Designing a minibinder against arylamine N-acetyltransferase

Our target is an arylamine N-acetyltransferase from Nocardioidaceae, with this sequence: MIEGYLRRLGLEGRPEATYETLVDLHHRHLDTLPYENLSIMLAAIGATRAPDAVDPVETLERVAAGGNAGYCFHNNGVFSLALAELGFDVVRRTGQMLEATGPSGTLDHLALEIRGLATAANPGGRWVVDVGYGDGFRDPLPLVEGHFRQSGFVYRLARVGESGWTFHHDPHGSFNGSFVRGSVTQEEVEASHLRLSTPPDGDFTRKLVVQRRDASGAETVRSIRHLRTGEGAFERELRDFEQWRTALGRLGLSFRGVEEDALRELHKRQAAEYDDWLLTR

The minibinder we start from has this one: DDLDLDEEDDLFRKYGDLMSNPDMMERFLDSDLDEKDRRVLRKIVDRFKRDPDAQFDIMARNKQYLY

Predicted starting complex, target first:
């Protein structure tokens, strides 16, 4: 079942469920599959019937066929399925995004914990993994309190009770962090996906976001704005459709099964949205 | 001098898209800003240099203004 996904990540066969495998898969997923909401945006503009569902098996099959994963629920859904099939002890947990005043109060994120994977540096054997933040951490974080430095970025974890945590993202990252506790059912993930992906109020229906975290930084196209953080930092506007499409493709976004006219319409709407933001800020 | 939270809020509200990271802030400091806004931005940049952990608090409370 997972062989096609592993092959997409550049792996043949099934690796053993070791810490080294966990790190390698985390890197390969982030290097290969961008965080993005294209299916949600295409549905929101009427170009398709519905966003991609967040069923992990469906996501697995799409990725194996050369398609996109999606946003947090898709990426961590397929990643958790693959890790469980390899024999890792994976727990799916509810995440709330951190807003200026604290946790959002809603299920906004599917967070993942790995248990039972002790190393000399982390004898407790609990790890935070996440391939669904977009510009988040590249290496798994030990689930202990502290500051963690990767690629010039700084992350912070604080414990919440026995099993939960608050993740504080790099100060210049695209979001503040997440408040994570408990466990989550797939039905709860599906309900949150419906809320987040349904226009006009769904948070993921207004701006296209495509993000890739690599070994030295993170790169984002949000609407028509293109920026990189970390090594080689830059920012620019992608007002030319071909430049925009090329930039998205370089981030690993697949246009498989997407009509070019839909992409042109999406770009036009995103440019208008950005211009309106500039005028009204 | 101290960083006034109202002045900080006003600056991020006006210019959030130019304050996403330290490199952008440095370039913005060198741009054609009025002197009030330049003074506030310099305080923020200087604070980040003196106390890098201040970035967690300052950026978190202003993230809503960034595109």
């Amino acid at each position: 079942m997972i062989e096609g996904y592993l092959r997409r990540l550049g792996l043949e066969g099934r690796p053993e469920a070791t810490y080294e495998t966990l790190v390698d898969l985390h890197h390969r997923h982030l290097d290969t599959l961008p965080y993005e909401n294209l299916s949600i945006m295409l549905a929101a503009i009427g170009a398709t019937r519905a966003p991609d569902a967040v069923d992990p098996v469906e996501t697995l099959e799409r990725v194996a066929a050369g398609g996109n994963a999606g946003y947090c629920f898709h990426n961590n859904g397929v990643f958790s399925l693959a890790l469980a099939e390899l024999g890792f002890d994976v727990v799916r947990r509810t995440g709330q995004m951190l807003e200026a005043t604290g946790p959002s109060g809603t299920l906004d994120h599917l967070a993942l914990e790995i248990r039972g994977l002790a190393t000399a540096a982390n004898p407790g054997g609990r790890w935070v993994v996440d391939v669904g933040y977009g510009d988040g951490f590249r290496d798994p974080l030990p689930l202990v309190e502290g500051h963690f430095r990767q690629s010039g970025f700084v992350y912070r974890l604080a414990r919440v009770g026995e099993s939960g945590w608050t993740f504080h993202h790099d100060p210049h990252g695209s979001f503040n962090g997440s408040f994570v506790r408990g466990s989550v059912t797939q039905e709860e993930v599906e309900a949150s996906h419906l809320r987040l992906s349904t226009p006009p109020d769904g948070d993921f229906t207004r701006k296209l976001v495509v993000q890739r975290r690599d070994a030295s930084g993170a790169e984002t196209v949000r609407s028509i704005r293109h920026l990189r953080t970390g090594e080689g930092a830059f920012e620019r506007e992608l007002r030319d459709f071909e430049q925009w499409r090329t930039a998205l493709g370089r981030l690993g976004l697949s246009f498989r099964g997407v009509e070019e006219d839909a992409l042109r319409e999406l770009h036009k709407r995103q440019a208008a949205e950005y211009d309106d933001w500039l005028l009204t800020r | 001098d101290d960083l006034d939270l109202d002045e900080e809020d006003d600056l991020f509200r006006k210019y959030g898209d130019l304050m996403s990271n330290p490199d952008m802030m440095e370039r913005f400091l060198d741009s054609d800003l009025d002197e009030k806004d330049r003074r506030v931005l310099r305080k923020i940049v200087d604070r980040f240099k003196r106390d890098p952990d201040a970035q967690f608090d300052i950026m978190a409370r202003n993230k809503q203004y960034l595109y």

Every structure and binding outcome here is a computer prediction, not a measurement.

In round one, with M24K/Y67K, the binder's predicted association with the target seems to deteriorate sharply. In the starting design, binder Y67 nestles among the target's K207, R222, S223, R225, E273, Y274 and W277, hydrogen bonding to S223 and E273, while binder M24 rests against target E235. The variant cannot be placed reliably. Trading a ring for a positive charge among basic residues is a plausible cause, though the changes come together. The starting design stays as the parent sequence, meaning our best so far.

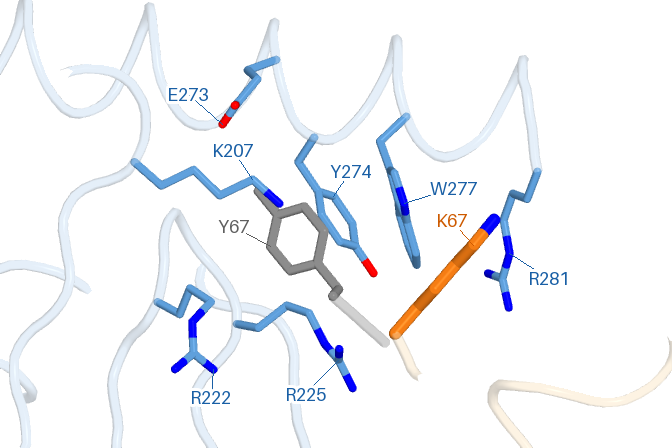
Here is Y67K near target K207, R222, E273 and W277, with the old side chain gray, the new one orange and the target's residues blue. These views use one predicted model apiece and draw its polar contacts as dashes; a bond that most other predictions lack is treated as absent in the text.

In round two, the N21A/R27K/Q55M/F56D variant's modelled engagement with the target likely fades, and by a lot. In the parent sequence, F56 lies against target V154, R156, H168 and P171, binder N21 and Q55 contact target H172, and binder R27 forms a salt bridge with target E235. Afterwards there is no convincing complex. Aspartate is probably a poor substitute for a packed aromatic ring, but any of the four changes could contribute.

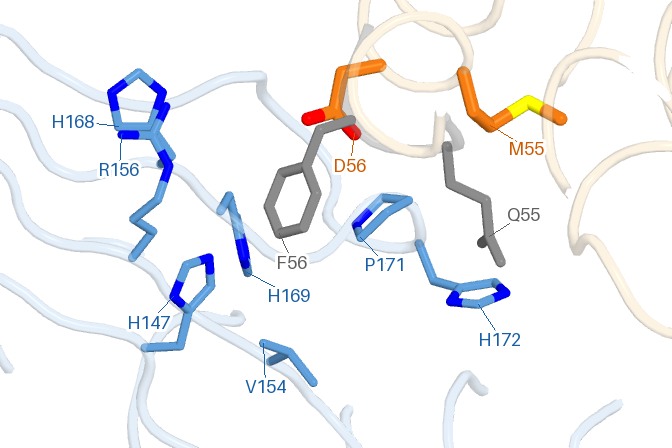
F56D and Q55M are shown with target V154, R156, H168, P171 and H172.

If F48H is introduced, in round three, the predicted verdict for binding is severe impairment. Binder F48, in helix 3, only grazes target H172, yet with histidine the binder has no dependable position. So slight a contact doesn't explain this; perhaps the phenylalanine supports the binder's own fold.

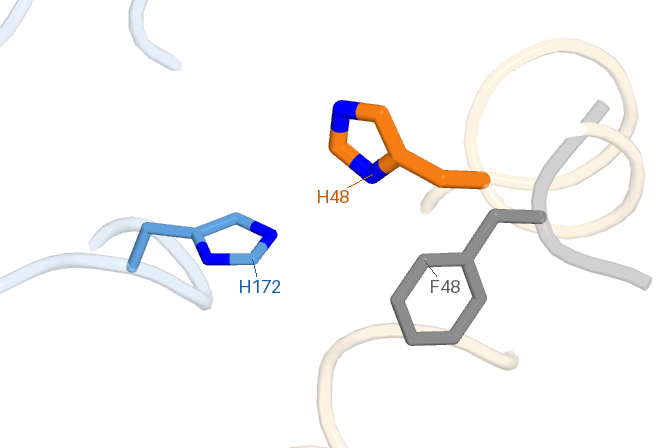
F48H is shown beside target H172.

In round four, in the presence of D53S, computed binding appears diminished. Binder D53, in helix 4, brushes target H147, whereas serine makes no lasting contact. The negative charge may suit a patch that also holds target R156. We still keep the starting design.

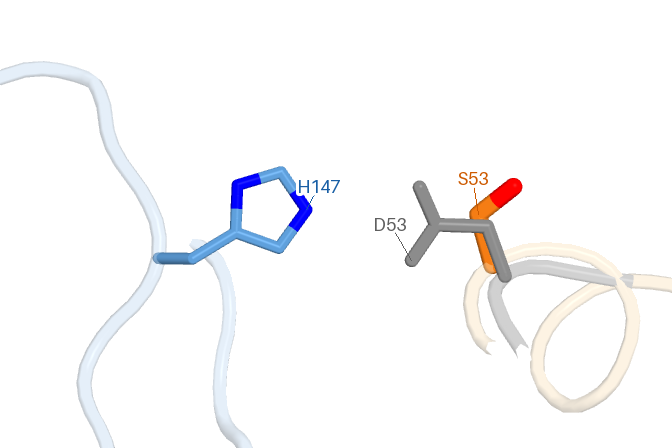
D53S is shown beside target H147.

In round five, it would seem that D17N/S20R/V40T leaves predicted affinity higher. Binder D17 has a salt bridge to target R281, a backbone hydrogen bond to R225 and contact with W277; asparagine simply leans on R225. Binder R20 keeps the serine's backbone hydrogen bond to target H172 and reaches L227, though it nears the like charges of R222 and R225. Binder position 40 makes no stable contact either way. This mixed ledger doesn't readily explain the gain, but all three changes enter the parent sequence.

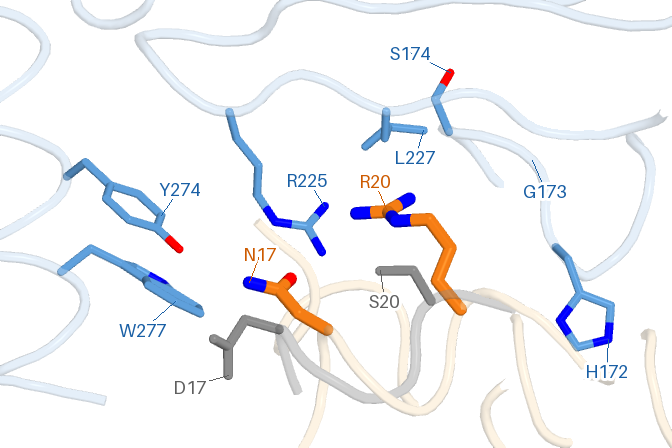
D17N and S20R are shown with target H172, R225, L227 and W277.

Compared with that parent sequence, the binder carrying Q55K in round six shows a gain in predicted affinity. Like glutamine, the lysine touches target P171 and hydrogen bonds to H172, but it also lies against that histidine. Elsewhere, binder D53 gains a salt bridge to target R156. Either addition could account for the improvement, and we carry Q55K forward.

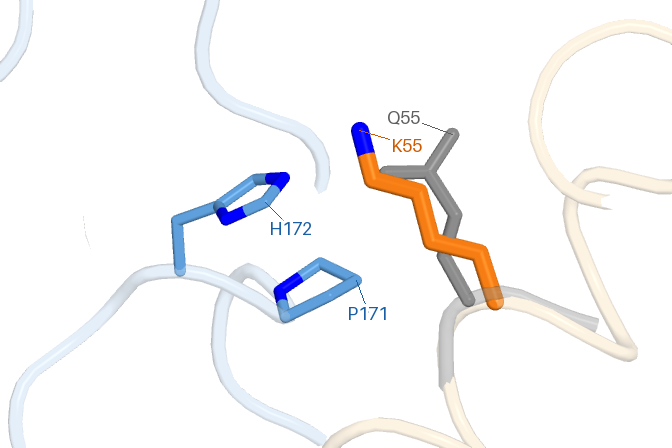
Q55K is shown with target P171 and H172.

With K55W/F56W/A60S/K63H, in round seven, the modelled association seems to deteriorate badly. All four sit in helix 4. Binder K55 and F56 both meet target P171, A60 makes a backbone hydrogen bond to target N176, and K63 hydrogen bonds to the target backbone at P171 and G173. The variant has no trustworthy placement. Two tryptophans may crowd this surface, and histidine may lack the lysine's reach.

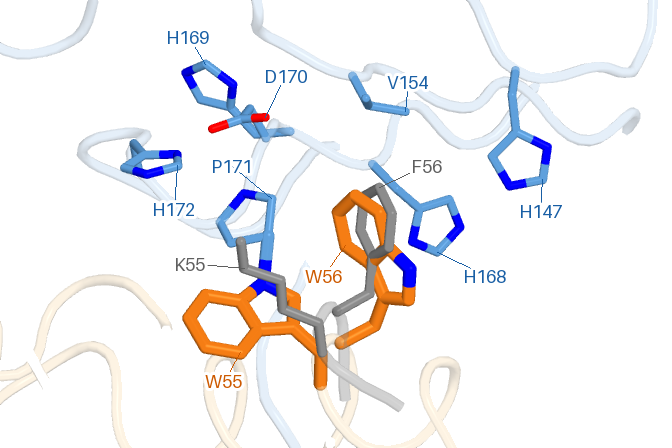
F56W and K55W are shown with target V154, H168, P171 and H172.

In round eight, the L18D variant's predicted engagement likely remains steady. Binder L18, in helix 1, skims target E235, and aspartate loses that contact. Its neighbours rearrange: binder R20 gains a salt bridge to target E235, and binder N21 and P22 pick up contacts, while binder N17, M19 and R20 lose others. The exchanges may cancel, and the parent sequence stands.

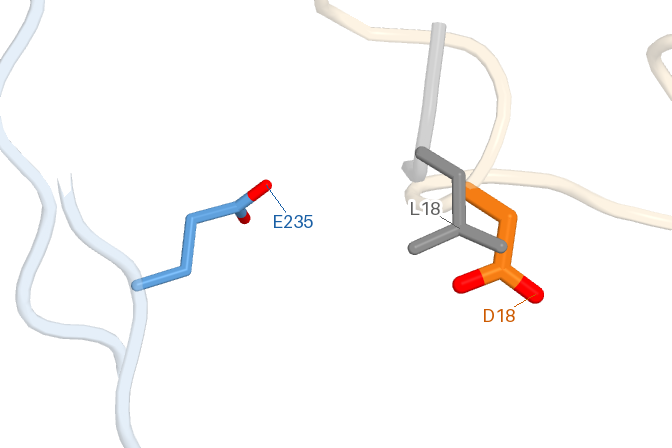
L18D is shown beside target E235.

If N17D/R20K/M24A/F56W is introduced, in round nine, the computed verdict for binding is heavy impairment. In the parent sequence, N17 meets target R225, R20 hydrogen bonds to target H172 and G173, and M24 just reaches target E235. The variant finds no clear seat. Tryptophan may be too large for the site that binder F56 fills, though it is again one change among several.

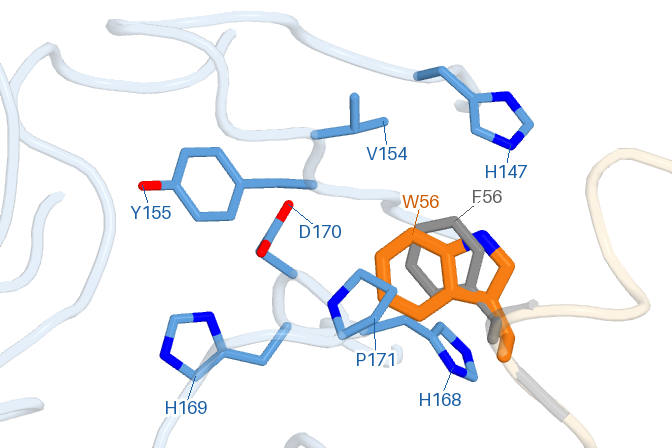
F56W is shown with target H147, V154, H168 and P171.

In round ten, in the presence of P22E/F56L/Y65I, predicted binding appears greatly diminished. Beforehand, binder P22 rests on target H172 and binder Y65 lightly touches target W277; afterwards, the arrangement is too uncertain to read. Leucine keeps binder position 56 hydrophobic, so a flat ring may matter there, but losing the proline at the start of helix 2 could equally be responsible.

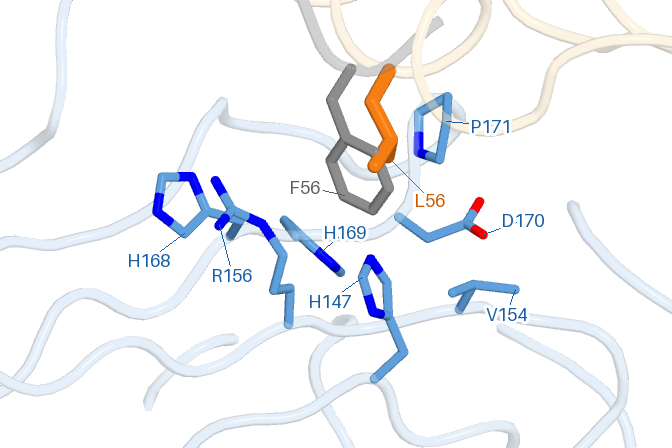
F56L is shown with target V154, R156, H168 and P171.

In round eleven, it would seem that N21I/K63A leaves expected affinity far lower. Binder N21 has only glancing contact with target H172 and A233, whereas binder K63 donates hydrogen bonds to the target backbone, which alanine's side chain cannot do. No reliable complex emerges. The lysine is the likelier explanation, although this pair doesn't isolate it.

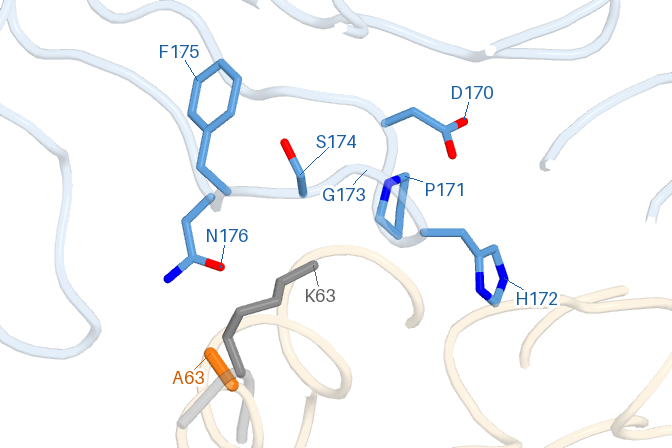
K63A is shown with target P171, G173 and N176.

Against the parent sequence, the binder carrying L18D/F28Y/K55Q/L66S in round twelve shows a gain in computed affinity. Binder D18 and Y28 make no persistent target contact, and S66 newly brushes target W277. The restored Q55 keeps target P171 but loses H172. As in round eight, binder R20 pairs with target E235 while nearby contacts shuffle. Since L18D alone is neutral and lysine beats glutamine in round six, the benefit may come from the other changes or the combination. We adopt all four.

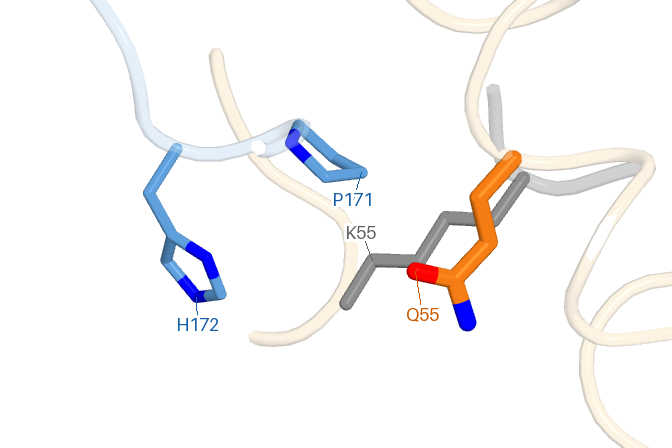
K55Q is shown with target P171 and H172.

With M19L, in round thirteen, the predicted association seems to deteriorate. Neither side chain at this binder loop position holds a steady contact. In helix 4, binder D57 gains a salt bridge to target R156, and binder A60 and K63 add contacts, while binder D53 stops leaning on R156. These shifts don't explain the decline. Methionine stays.

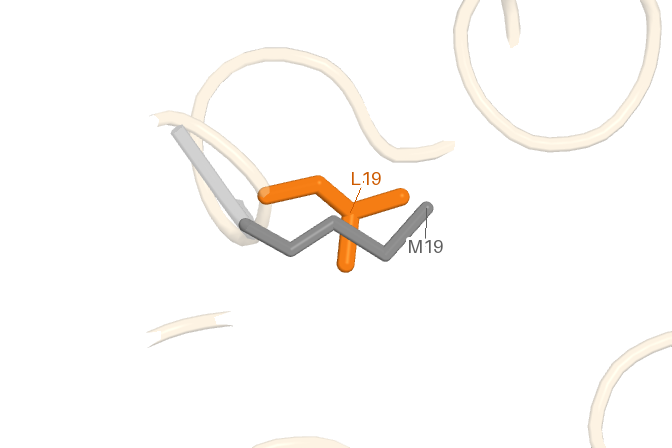
M19L is shown with no target residue close enough to draw.

In round fourteen, the N21Q/D23L/Y67L variant's modelled engagement likely fades dramatically. In the parent sequence, N21 touches target H172, D23 hydrogen bonds to it, and Y67 occupies its usual site. The variant's position is unresolved. Leucine can replace neither the aspartate's nor the tyrosine's side-chain hydrogen bonds, so both sites may suffer.

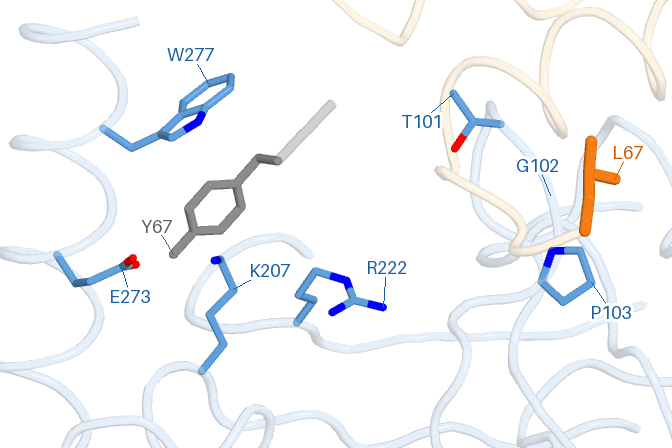
Y67L, with the variant laid onto the earlier design's pose, is shown near target K207, R222, E273 and W277.

If E8V/M25F is introduced, in round fifteen, the predicted verdict for binding is improvement. These positions, in binder helices 1 and 2, have no regular target contact before or after. Elsewhere, binder P22 settles against target H172 and binder K63 against target S174 and F175, while binder N21 and D53 lose some packing. The effect is presumably indirect, perhaps through how the helices sit together. Both changes join the parent sequence.

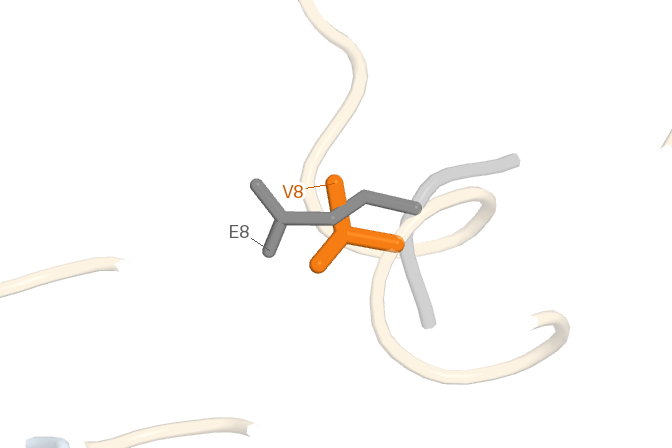
E8V is shown with no target residue within drawing range.

In round sixteen, in the presence of N21L/A60V/R61A/Y65L, computed binding appears much diminished. Binder A60 sits against target N176, while the other three make only faint contacts, with target H172, A100 and W277 respectively. The variant cannot be positioned with confidence. Branched valine may not fit where alanine does, but we can't separate that from the rest, and none is kept.

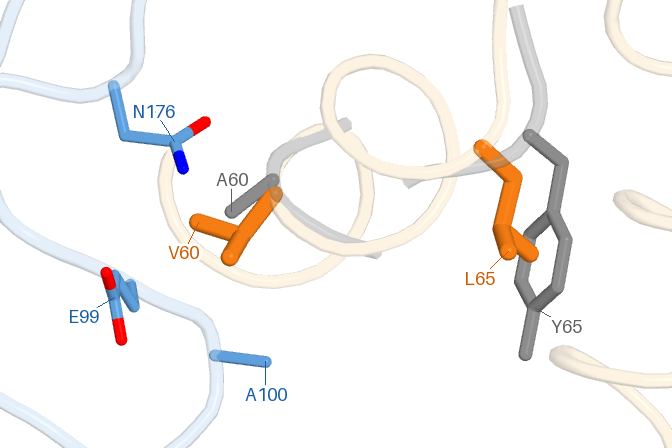
A60V and Y65L are shown with target E99, A100 and N176.

The best design, then, comes from round fifteen. It carries E8V/D17N/L18D/S20R/M25F/F28Y/V40T/L66S, has a confidently modelled interface, and is predicted to bind far better than the start. Here is its sequence: DDLDLDEVDDLFRKYGNDMRNPDMFERYLDSDLDEKDRRTLRKIVDRFKRDPDAQFDIMARNKQYSY

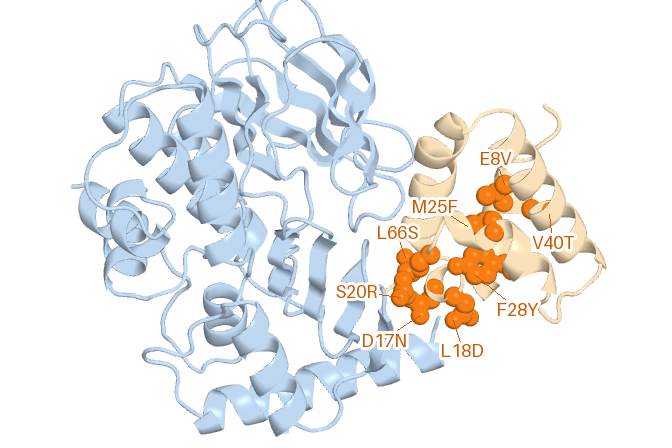
The whole final complex is shown with the target pale blue, the binder pale orange and the side chains that differ from the start as orange spheres.

So what does this target want? The predictions favor a binder that holds two sites. At the target loop around P171 and H172, they favor the binder's phenylalanine at 56, a small alanine at 60, and a lysine at 63 that reaches the target backbone. Binder P22, D23, Q55 and M59 surround that loop, and an aspartate at 53 pairs with target R156. At the second site, they favor a tyrosine at binder position 67, packed near target Y274 and W277 and hydrogen bonded to S223 and E273. Nearby, binder R20 offers a positive charge to target E235.

The predictions argue against replacing binder F56, A60, K63 or Y67, although that evidence comes entirely from combined changes. Single changes warn against F48H, D53S and M19L, so even residues with little direct contact can matter. What the predictions favor is keeping the aromatic anchors and the backbone-binding lysine intact, and looking for gains around the edges of the interface and beyond them.